A phenylalanine on a β-strand, lying beside an alanine-rich helix, is the landmark of this site on a ubiquitin-like domain-containing protein from Hericiaceae. The binder is a 75-residue minibinder with three helices. Every structure and every effect on binding described here is a computational prediction, and nothing has been measured.

Target: MAKAEPSQSAGSQAEDADVKPGLSEKIQVQVEFEGRSVKFALKRTALVRKVFAAAATAFNMDAASLRFAFRGKRLRPEDDDTPDSLDMDDGDTIDAHVQQVGGFL

Starting binder: SSEREERLRRIKERLKRFFDLVIDLIPDEDPEENYEEIMEIMGNFIEQQEVSDEDKRRLRRIARELFEEYLRRRQ

Predicted starting complex, target first:
């Protein structure tokens, strides 16, 4: 009998309330740029823009030269996006791209 | 070589800037609880650098020293 129902939720095993009571309030967010990535831990209420300078530093880029997006939404440094407001899940990715410099004059 | 030493110096400078930015991401309530997360983030940064394994170990020691200094300054 070769029936396979592989839809077991693997995530519930990690909630055996092992010893780290603070970890559930933070999520891991990675920033990806040209095949490279850097990972951060953020509270769900933290301003996502705080990650921009750190990510740019990790990529050896100026933050002003990058633009960031999540699920197609541009993340602006003047906005107050948070993991909660963006409905981010643990392990989600922010995409970074070289900012197009347009419109001189 | 002096070129290798100059590259390592620039990486150390970037490591220190990166540490300061990462610390700014972390709430001030319980800094010692955040040690493992901060060192994991610092380790990911260090592993991406094109330097020897010996130099990576030196950079990890520097990251730990930066954290210890940060704790002392919060005293």
């Amino acid at each position: 009998m070769a029936k396979a129902e592989p839809s077991q939720s693997a995530g519930s095993q990690a909630e055996d309330a092992d010893v780290k009571p603070g970890l559930s309030e933070k999520i891991q967010v990675q920033v990806e740029f040209e095949g490279r990535s850097v990972k951060f831990a953020l509270k769900r209420t933290a301003l996502v823009r705080k990650v921009f300078a750190a990510a740019a530093t990790a990529f050896n880029m100026d933050a002003a030269s990058l633009r960031f997006a999540f699920r197609g939404k541009r993340l602006r440094p003047e906005d107050d996006d948070t993991p909660d407001s963006l409905d981010m899940d643990d392990g989600d990715t922010i995409d970074a791209h070289v900012q197009q410099v347009g419109g001189f004059l | 070589s002096s070129e290798r030493e100059e590259r390592l110096r620039r990486i150390k400078e970037r490591l220190k800037r990166f540490f300061d930015l990462v610390i700014d991401l972390i709430p001030d309530e319980d800094p010692e609880e955040n040690y493992e997360e901060i060192m994991e983030i610092m380790g990911n940064f260090i592993e991406q650098q094109e330097v020897s394994d010996e130099d990576k170990r030196r950079l990890r020691r520097i990251a730990r020293e930066l954290f210890e200094e940060y704790l002392r300054r919060r005293q």

That phenylalanine is target F40, part of a strand running from R36 to L42, and the neighbouring helix presents K50, V51, A53, A54, T57 and A58. Binder helix 1 lays F18, L21 and L25 on this surface, while its R14 hydrogen-bonds to the far end of the target helix. Binder helix 2 follows the strand, with I41 on F40. Each mutant is compared with the parent, the best design so far, and changes always refer to the binder.

## Mutant 1: L21V+V22L

L21V+V22L is a far poorer predicted binder than the starting design. In the parent, L21 rests on target A53 and A54, and its helix 1 neighbour V22 only grazes target F40. The mutant yields no reliable pose, so its contacts are unknown. Shortening one side chain while lengthening the next may upset the fit, but the two effects cannot be separated.

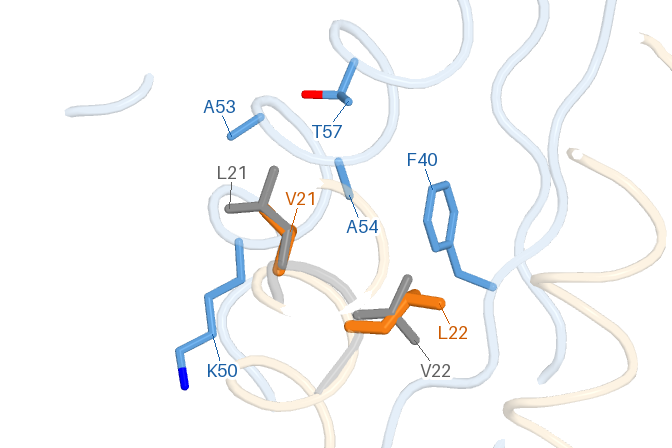
L21V+V22L laid onto the parent's pose near target F40, A53 and A54, with old side chains gray, new ones orange and target residues blue. Only one of the repeated predictions is pictured each time, with dashes for its possible hydrogen bonds; the text counts only contacts that most of the models share.

## Mutant 2: R14Y+F45L+Q48E

R14Y+F45L+Q48E is expected to reduce affinity sharply. Parent R14 hydrogen-bonds to the backbone of target T57 and A58 and lies against N60. On helix 2, F45 covers target A58 and Q48 hydrogen-bonds to the target S37 backbone. The mutant cannot be placed with confidence. Tyrosine lacks arginine's array of donors, leucine is smaller than phenylalanine, and glutamate cannot donate to a carbonyl, so any of the three could contribute.

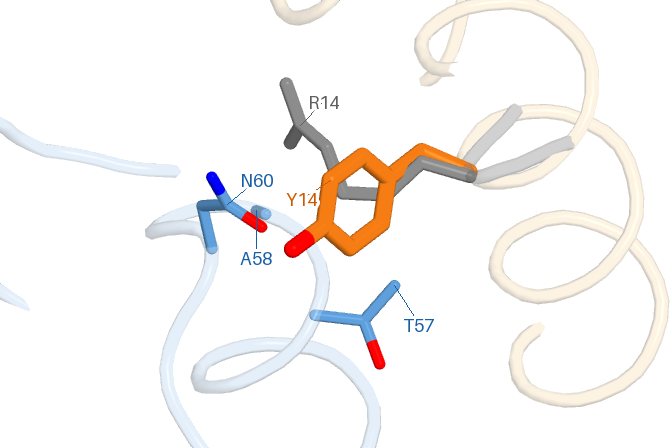
R14Y, laid onto the parent's pose, beside target T57, A58 and N60.

## Mutant 3: R14K+E33A

R14K+E33A underperforms badly in silico, and no dependable complex emerges. E33 on helix 2 only brushes target G22, so suspicion falls on R14. Lysine keeps the charge, but may not bridge the backbone of target T57 and A58 as a broad guanidinium group can. This remains an inference, since E33A is present too.

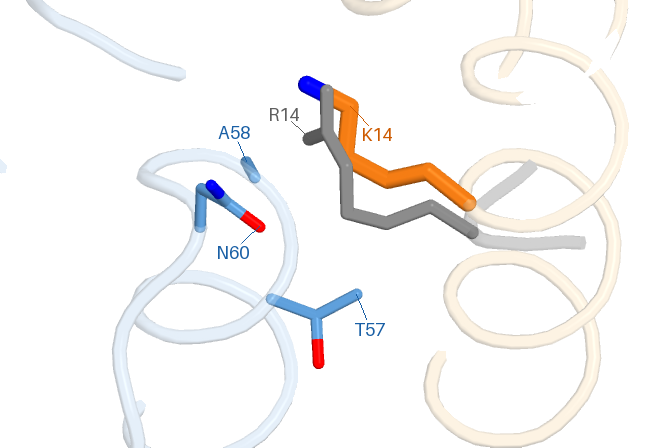
R14K with target T57, A58 and N60.

## Mutant 4: L21F

L21F alone brings a large predicted loss. The phenylalanine keeps leucine's contacts with target A53 and A54 and also reaches T57. The ring may sit awkwardly in this particular parent, but the contacts do not explain the result.

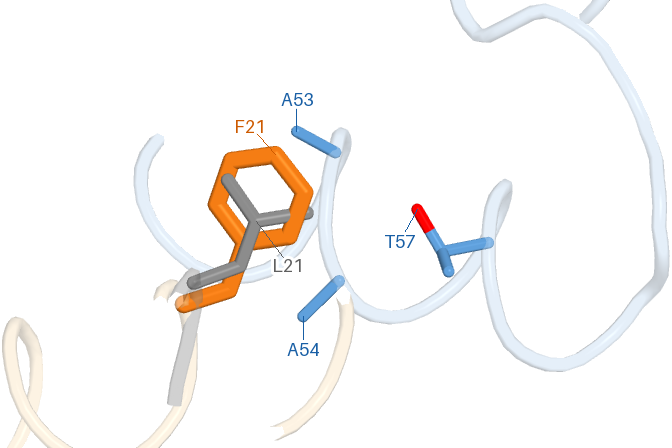
L21F against target A53, A54 and T57.

## Mutant 5: P27N+N44V

P27N+N44V is a much poorer predicted binder. Loop residue P27 leans on target K43, which N27 hardly meets. On helix 2, N44 skims target S37, V38 and K39, whereas V44 skims only S37. Binder R14 gains a hydrogen bond to target N60, but F18 leaves target V38. A looser loop or a nonpolar side chain beside the strand could each be responsible.

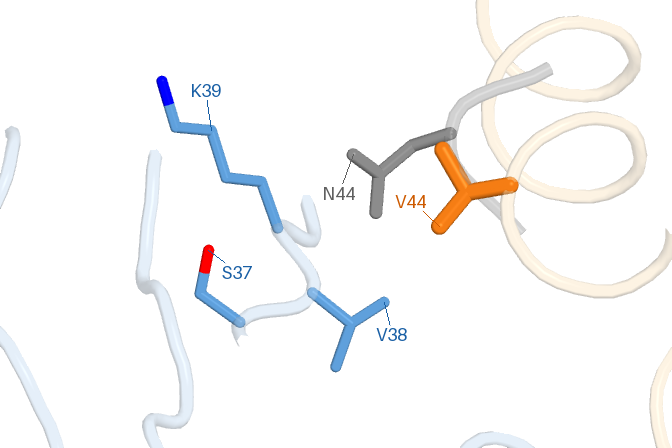
N44V beside target S37, V38 and K39.

## Mutant 6: F18L+L25I+E68R

F18L+L25I+E68R is expected to enhance affinity. F18 spans target V38, F40, A54 and A58, while the smaller L18 keeps to the target helix, on A54, T57 and A58. I25 retains the contacts of L25 with target F40, K50 and V51. Position 68, on helix 3, makes no lasting contact in either form.

The pose shifts. Binder P27 reaches target A41, I41 reaches V38, and Q48 trades its hydrogen bond to the S37 backbone for one to R36. Binder R14 loses its bond to the target A58 backbone, and E37 its salt bridge with target K26. Less bulk at 18 may let the helices settle differently, though no change is tested alone. This mutant becomes the parent.

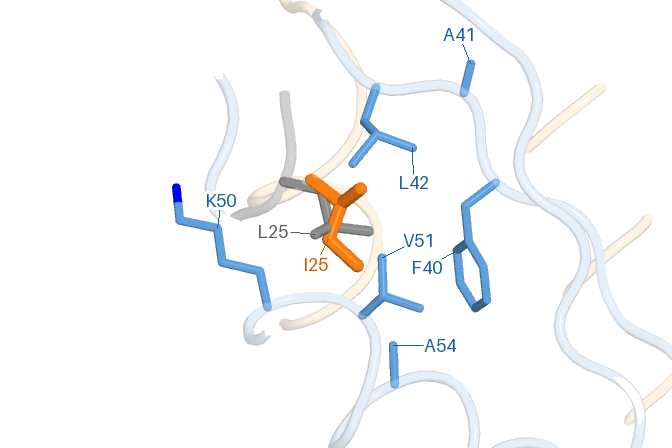
L25I among target F40, K50 and V51.

## Mutant 7: L21F

On the new parent, L21F again underperforms heavily in silico. Leucine sits on target A53 and A54, and with phenylalanine there is no trustworthy pose to inspect. This parent also seems unable to accommodate the ring, for reasons the contacts leave open.

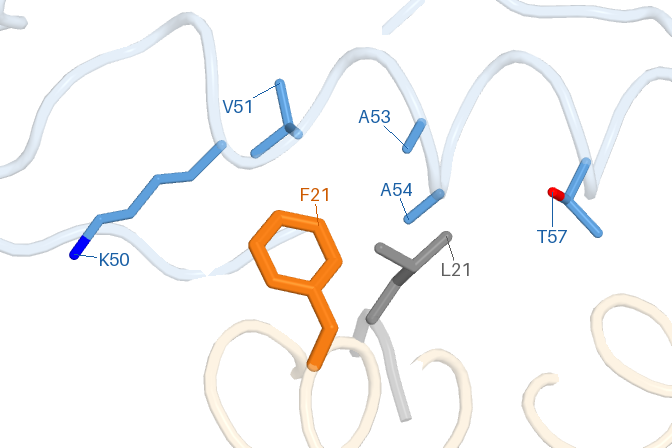
L21F near target A53, A54 and T57.

## Mutant 8: I26Y+E37D

I26Y+E37D gives a predicted gain. In the loop after helix 1, I26 scarcely reaches target A41, but Y26 lies against it and hydrogen-bonds to its backbone. On helix 2, E37 had a hydrogen bond to that backbone. The shorter D37 instead rests on A41 and forms a salt bridge with target K26. Tyrosine plausibly suits a strand edge because it offers both a flat surface and a polar tip.

The pose moves again. Binder R14 regains the target A58 backbone and R17 settles on target T57, while L18 leaves target A58 and P27 leaves target K26 and A41. Both changes are carried forward.

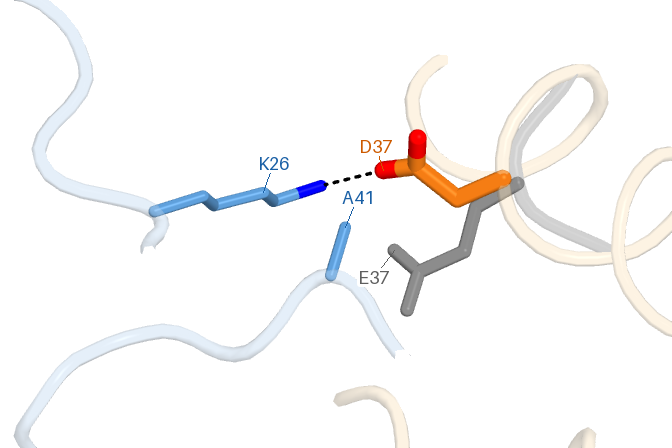
E37D with target K26 and A41, the old binder laid onto the new pose.

## Mutant 9: R17Y+L21I+Y26R

R17Y+L21I+Y26R is expected to reduce affinity greatly. It alters three contacting residues of the parent: R17, which touches and hydrogen-bonds to target T57; L21, on target A53 and A54; and Y26, on target A41. The model finds no convincing placement. An arginine at binder position 26 would bring positive charge near the target's own K26, one possible cause among several.

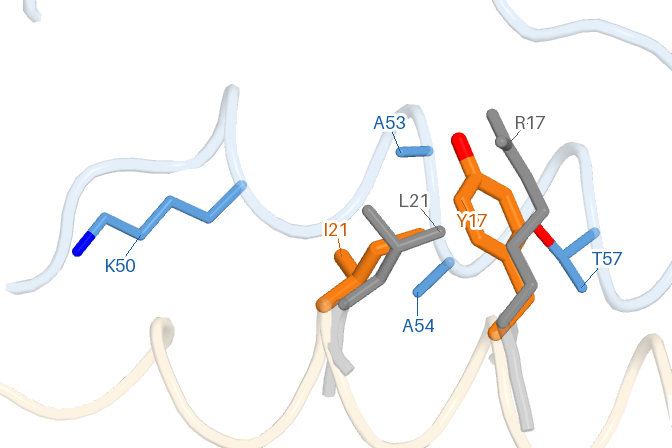
L21I and R17Y near target A53, A54 and T57.

## Mutant 10: Y26A

Y26A produces a large predicted loss. Alanine keeps no stable contact with the target, so both the packing on target A41 and the hydrogen bond to its backbone disappear. The pose shifts, with binder E29 gaining a salt bridge to target K43 and R14 losing the target A58 backbone. Because D37 is still present, this single change shows that the parent depends on the tyrosine itself, probably as an anchor on the strand.

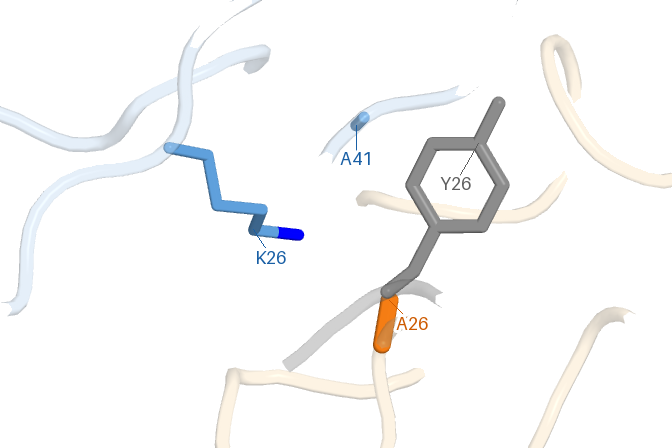
Y26A near target K26 and A41, the old binder laid onto the new pose.

## Mutant 11: R14I+Y26F

R14I+Y26F is a poorer predicted binder. I14 touches target T57 and N60, but cannot make arginine's hydrogen bonds to the T57 and A58 backbone. F26, lacking the hydroxyl, loses the bond to target A41 and only grazes that residue. Binder R17 also stops packing on target T57. The result suggests that nonpolar contact does not replace these backbone bonds, without showing which position matters more.

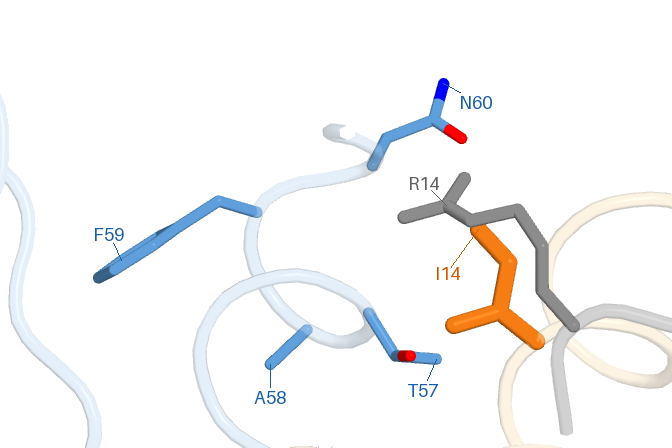
R14I beside target T57, A58 and N60.

## Mutant 12: N44Q

N44Q outperforms the parent in silico. N44 has no persistent contact in this pose, whereas Q44 lies along target V38 and K39 and hydrogen-bonds to the K39 backbone. The amide is the same, so the extra methylene probably supplies the reach needed to meet the strand. With nothing else changed, the gain belongs to Q44, and this mutant is the new parent.

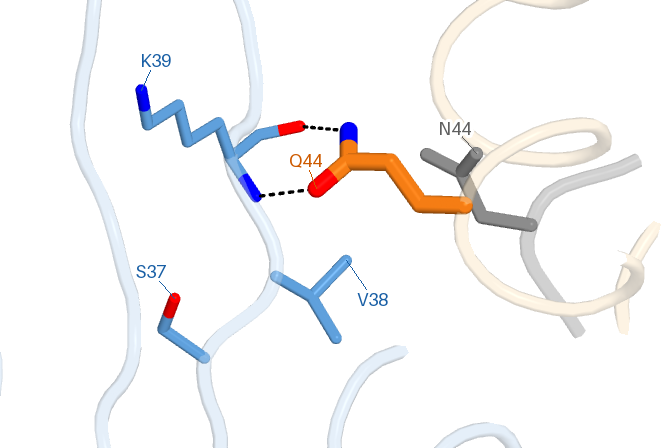
N44Q along target S37, V38 and K39.

## Mutant 13: L21F

This time L21F leaves predicted affinity about unchanged. Phenylalanine rests on target A53 and A54, just as leucine does. The heavy losses of mutants 4 and 7 therefore depend on context. Perhaps the added anchors on the strand make the interface more forgiving. The parent keeps L21.

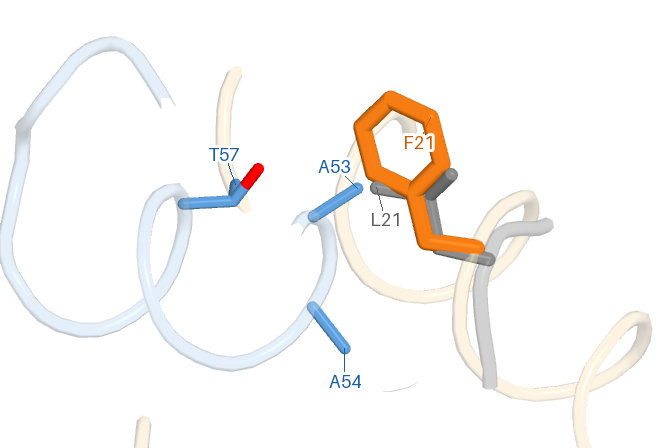
L21F over target A53, A54 and T57.

## Mutant 14: D20A

D20A is neutral in silico. Neither aspartate nor alanine at this helix 1 position holds a contact with the target, which fits the lack of effect from removing the charge. It is not carried forward.

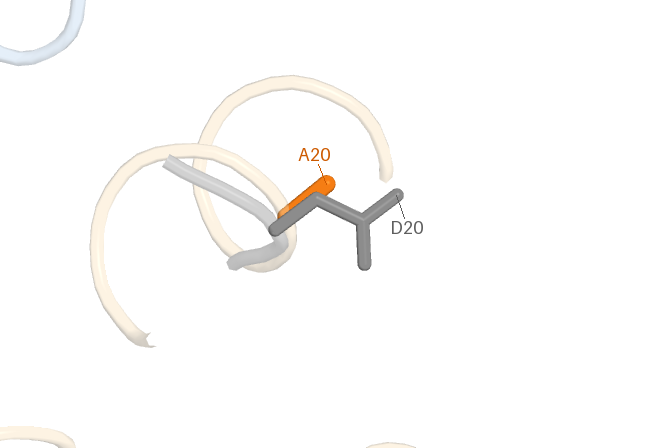
D20A, with no target residue close enough to be drawn.

## Mutant 15: L21V+E36D+E40N

L21V+E36D+E40N performs about as well as the parent in silico. V21 still covers target A53 and A54. On helix 2, position 36 stays clear of the target, and N40 just brushes target K39, where E40 had no regular contact. Binder D24 loses its backbone hydrogen bond and packing with target K50, and Y26 its packing on target A41, at no evident net cost. Valine at 21, part of a large predicted loss in mutant 1, is tolerated here. The parent stands.

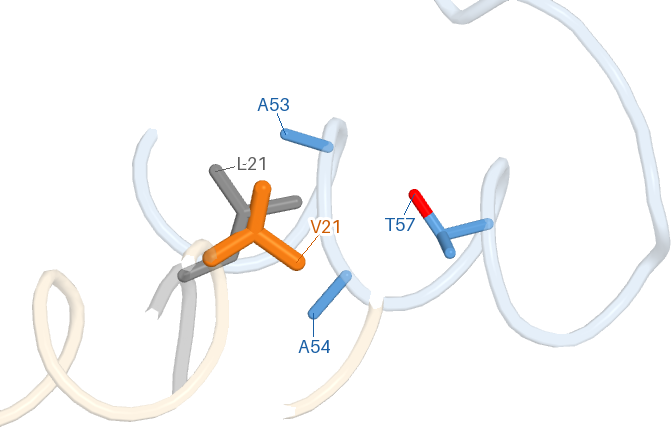
L21V facing target A53, A54 and T57.

## Mutant 16: D30S+I62V

D30S+I62V brings neither a predicted gain nor a loss. Position 30 is in the loop and position 62 in helix 3, and neither engages the target before or after. Both changes are left behind.

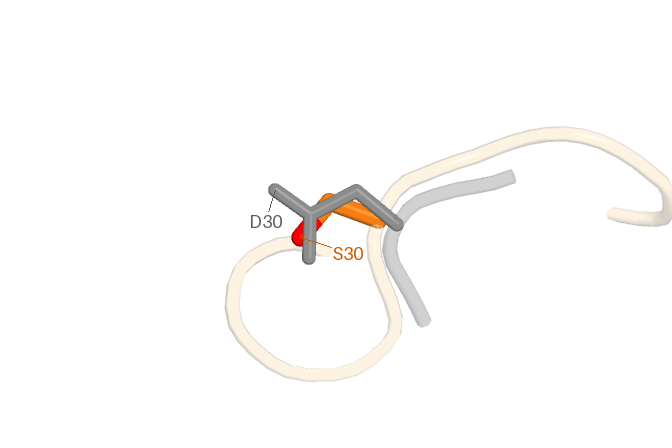
D30S, with no target residue near enough to be shown.

## Mutant 17: L21F+I41V

L21F+I41V is a predicted binder on a par with the parent. F21 stays on target A53 and A54, and V41, one carbon smaller than isoleucine, stays on target F40. Hydrogen bonds from binder D24 to target K50 and from binder N34 to target K26 drop out, suggesting that neither is essential here. The parent is retained.

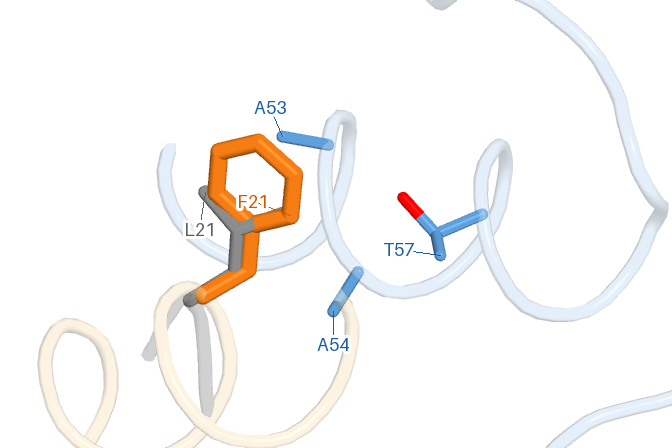
L21F next to target A53, A54 and T57.

## Mutant 18: I25L+E36D+L71V

I25L+E36D+L71V is expected to leave affinity much as it is. L25 meets the same target residues as I25, namely F40, K50 and V51, while positions 36 and 71 make no sustained contact. Restoring the original leucine costs nothing apparent, which hints that L25I was not the main source of the gain in mutant 6. The parent keeps I25.

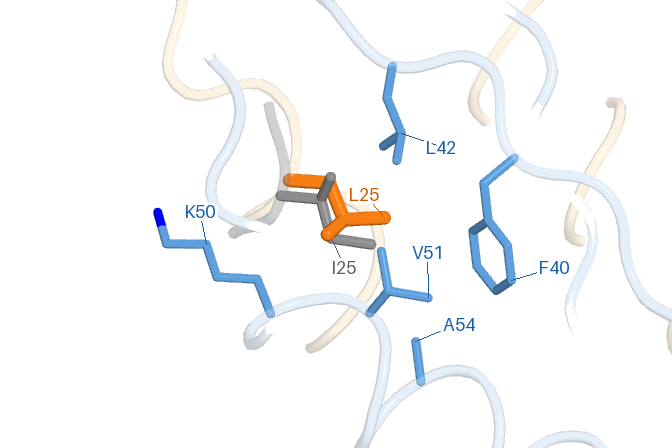
I25L among target F40, K50 and V51.

## Mutant 19: I41V

I41V alone makes no appreciable predicted difference. Both side chains pack on target F40, as in mutant 17, so the extra carbon of isoleucine appears dispensable. The parent is unchanged.

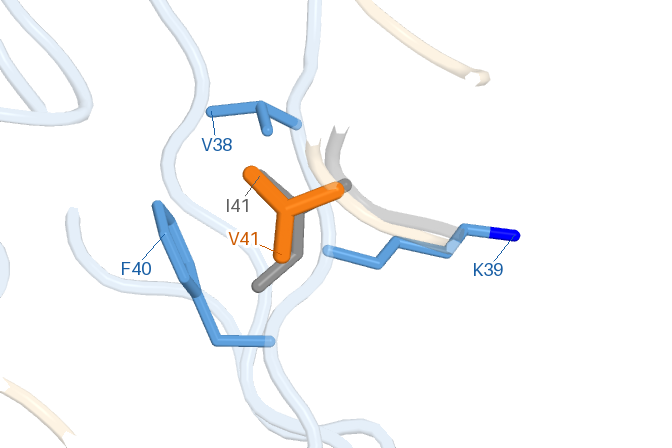
I41V beside target V38, K39 and F40.

## The resulting design

The best design is mutant 12, which carries F18L+L25I+I26Y+E37D+N44Q+E68R. It is a far better predicted binder than the starting design, and its interface is modelled with confidence.

Final binder: SSEREERLRRIKERLKRLFDLVIDIYPDEDPEENYEDIMEIMGQFIEQQEVSDEDKRRLRRIARELFREYLRRRQ

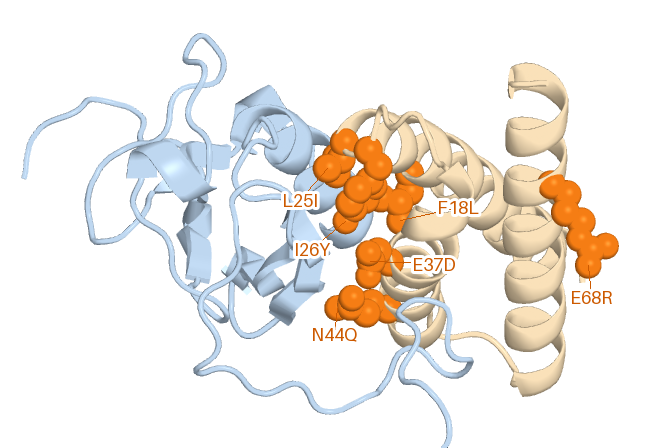
The whole final complex, with the target pale blue, the binder pale orange and side chains that differ from the start as orange spheres.

## What this target wants

The predictions favor a nonpolar centre held in place by hydrogen bonds to the target's backbone. In the centre, binder L18 and L21 cover the target helix around A54, I25 meets F40, K50 and V51, I41 rests on F40, and F45 on A58. Medium-sized aliphatic side chains serve well at 18, 21, 25 and 41, with leucine tolerated at 25 and valine at 41. Leucine is the safest choice at 21, since phenylalanine is neutral in the final background but very costly in earlier ones.

The clearest preferences lie along the target strand: tyrosine at binder position 26, to pack on A41 and bond to its backbone, and glutamine at 44, long enough to reach the backbone of K39. Binder D37 pairs with target K26, and Q48 bonds to target R36 and S37, though neither is tested alone. At the end of the target helix, the predictions favor keeping R14 on the backbone of T57 and A58. Every mutant replacing it underperforms, although each carries other changes too.

The predictions argue against trimming Y26, shortening Q44 to asparagine, or replacing the side chains that bond to the backbone with purely nonpolar ones. Changes confined to positions away from the target, such as 20, 30 and 62, offer no predicted gain.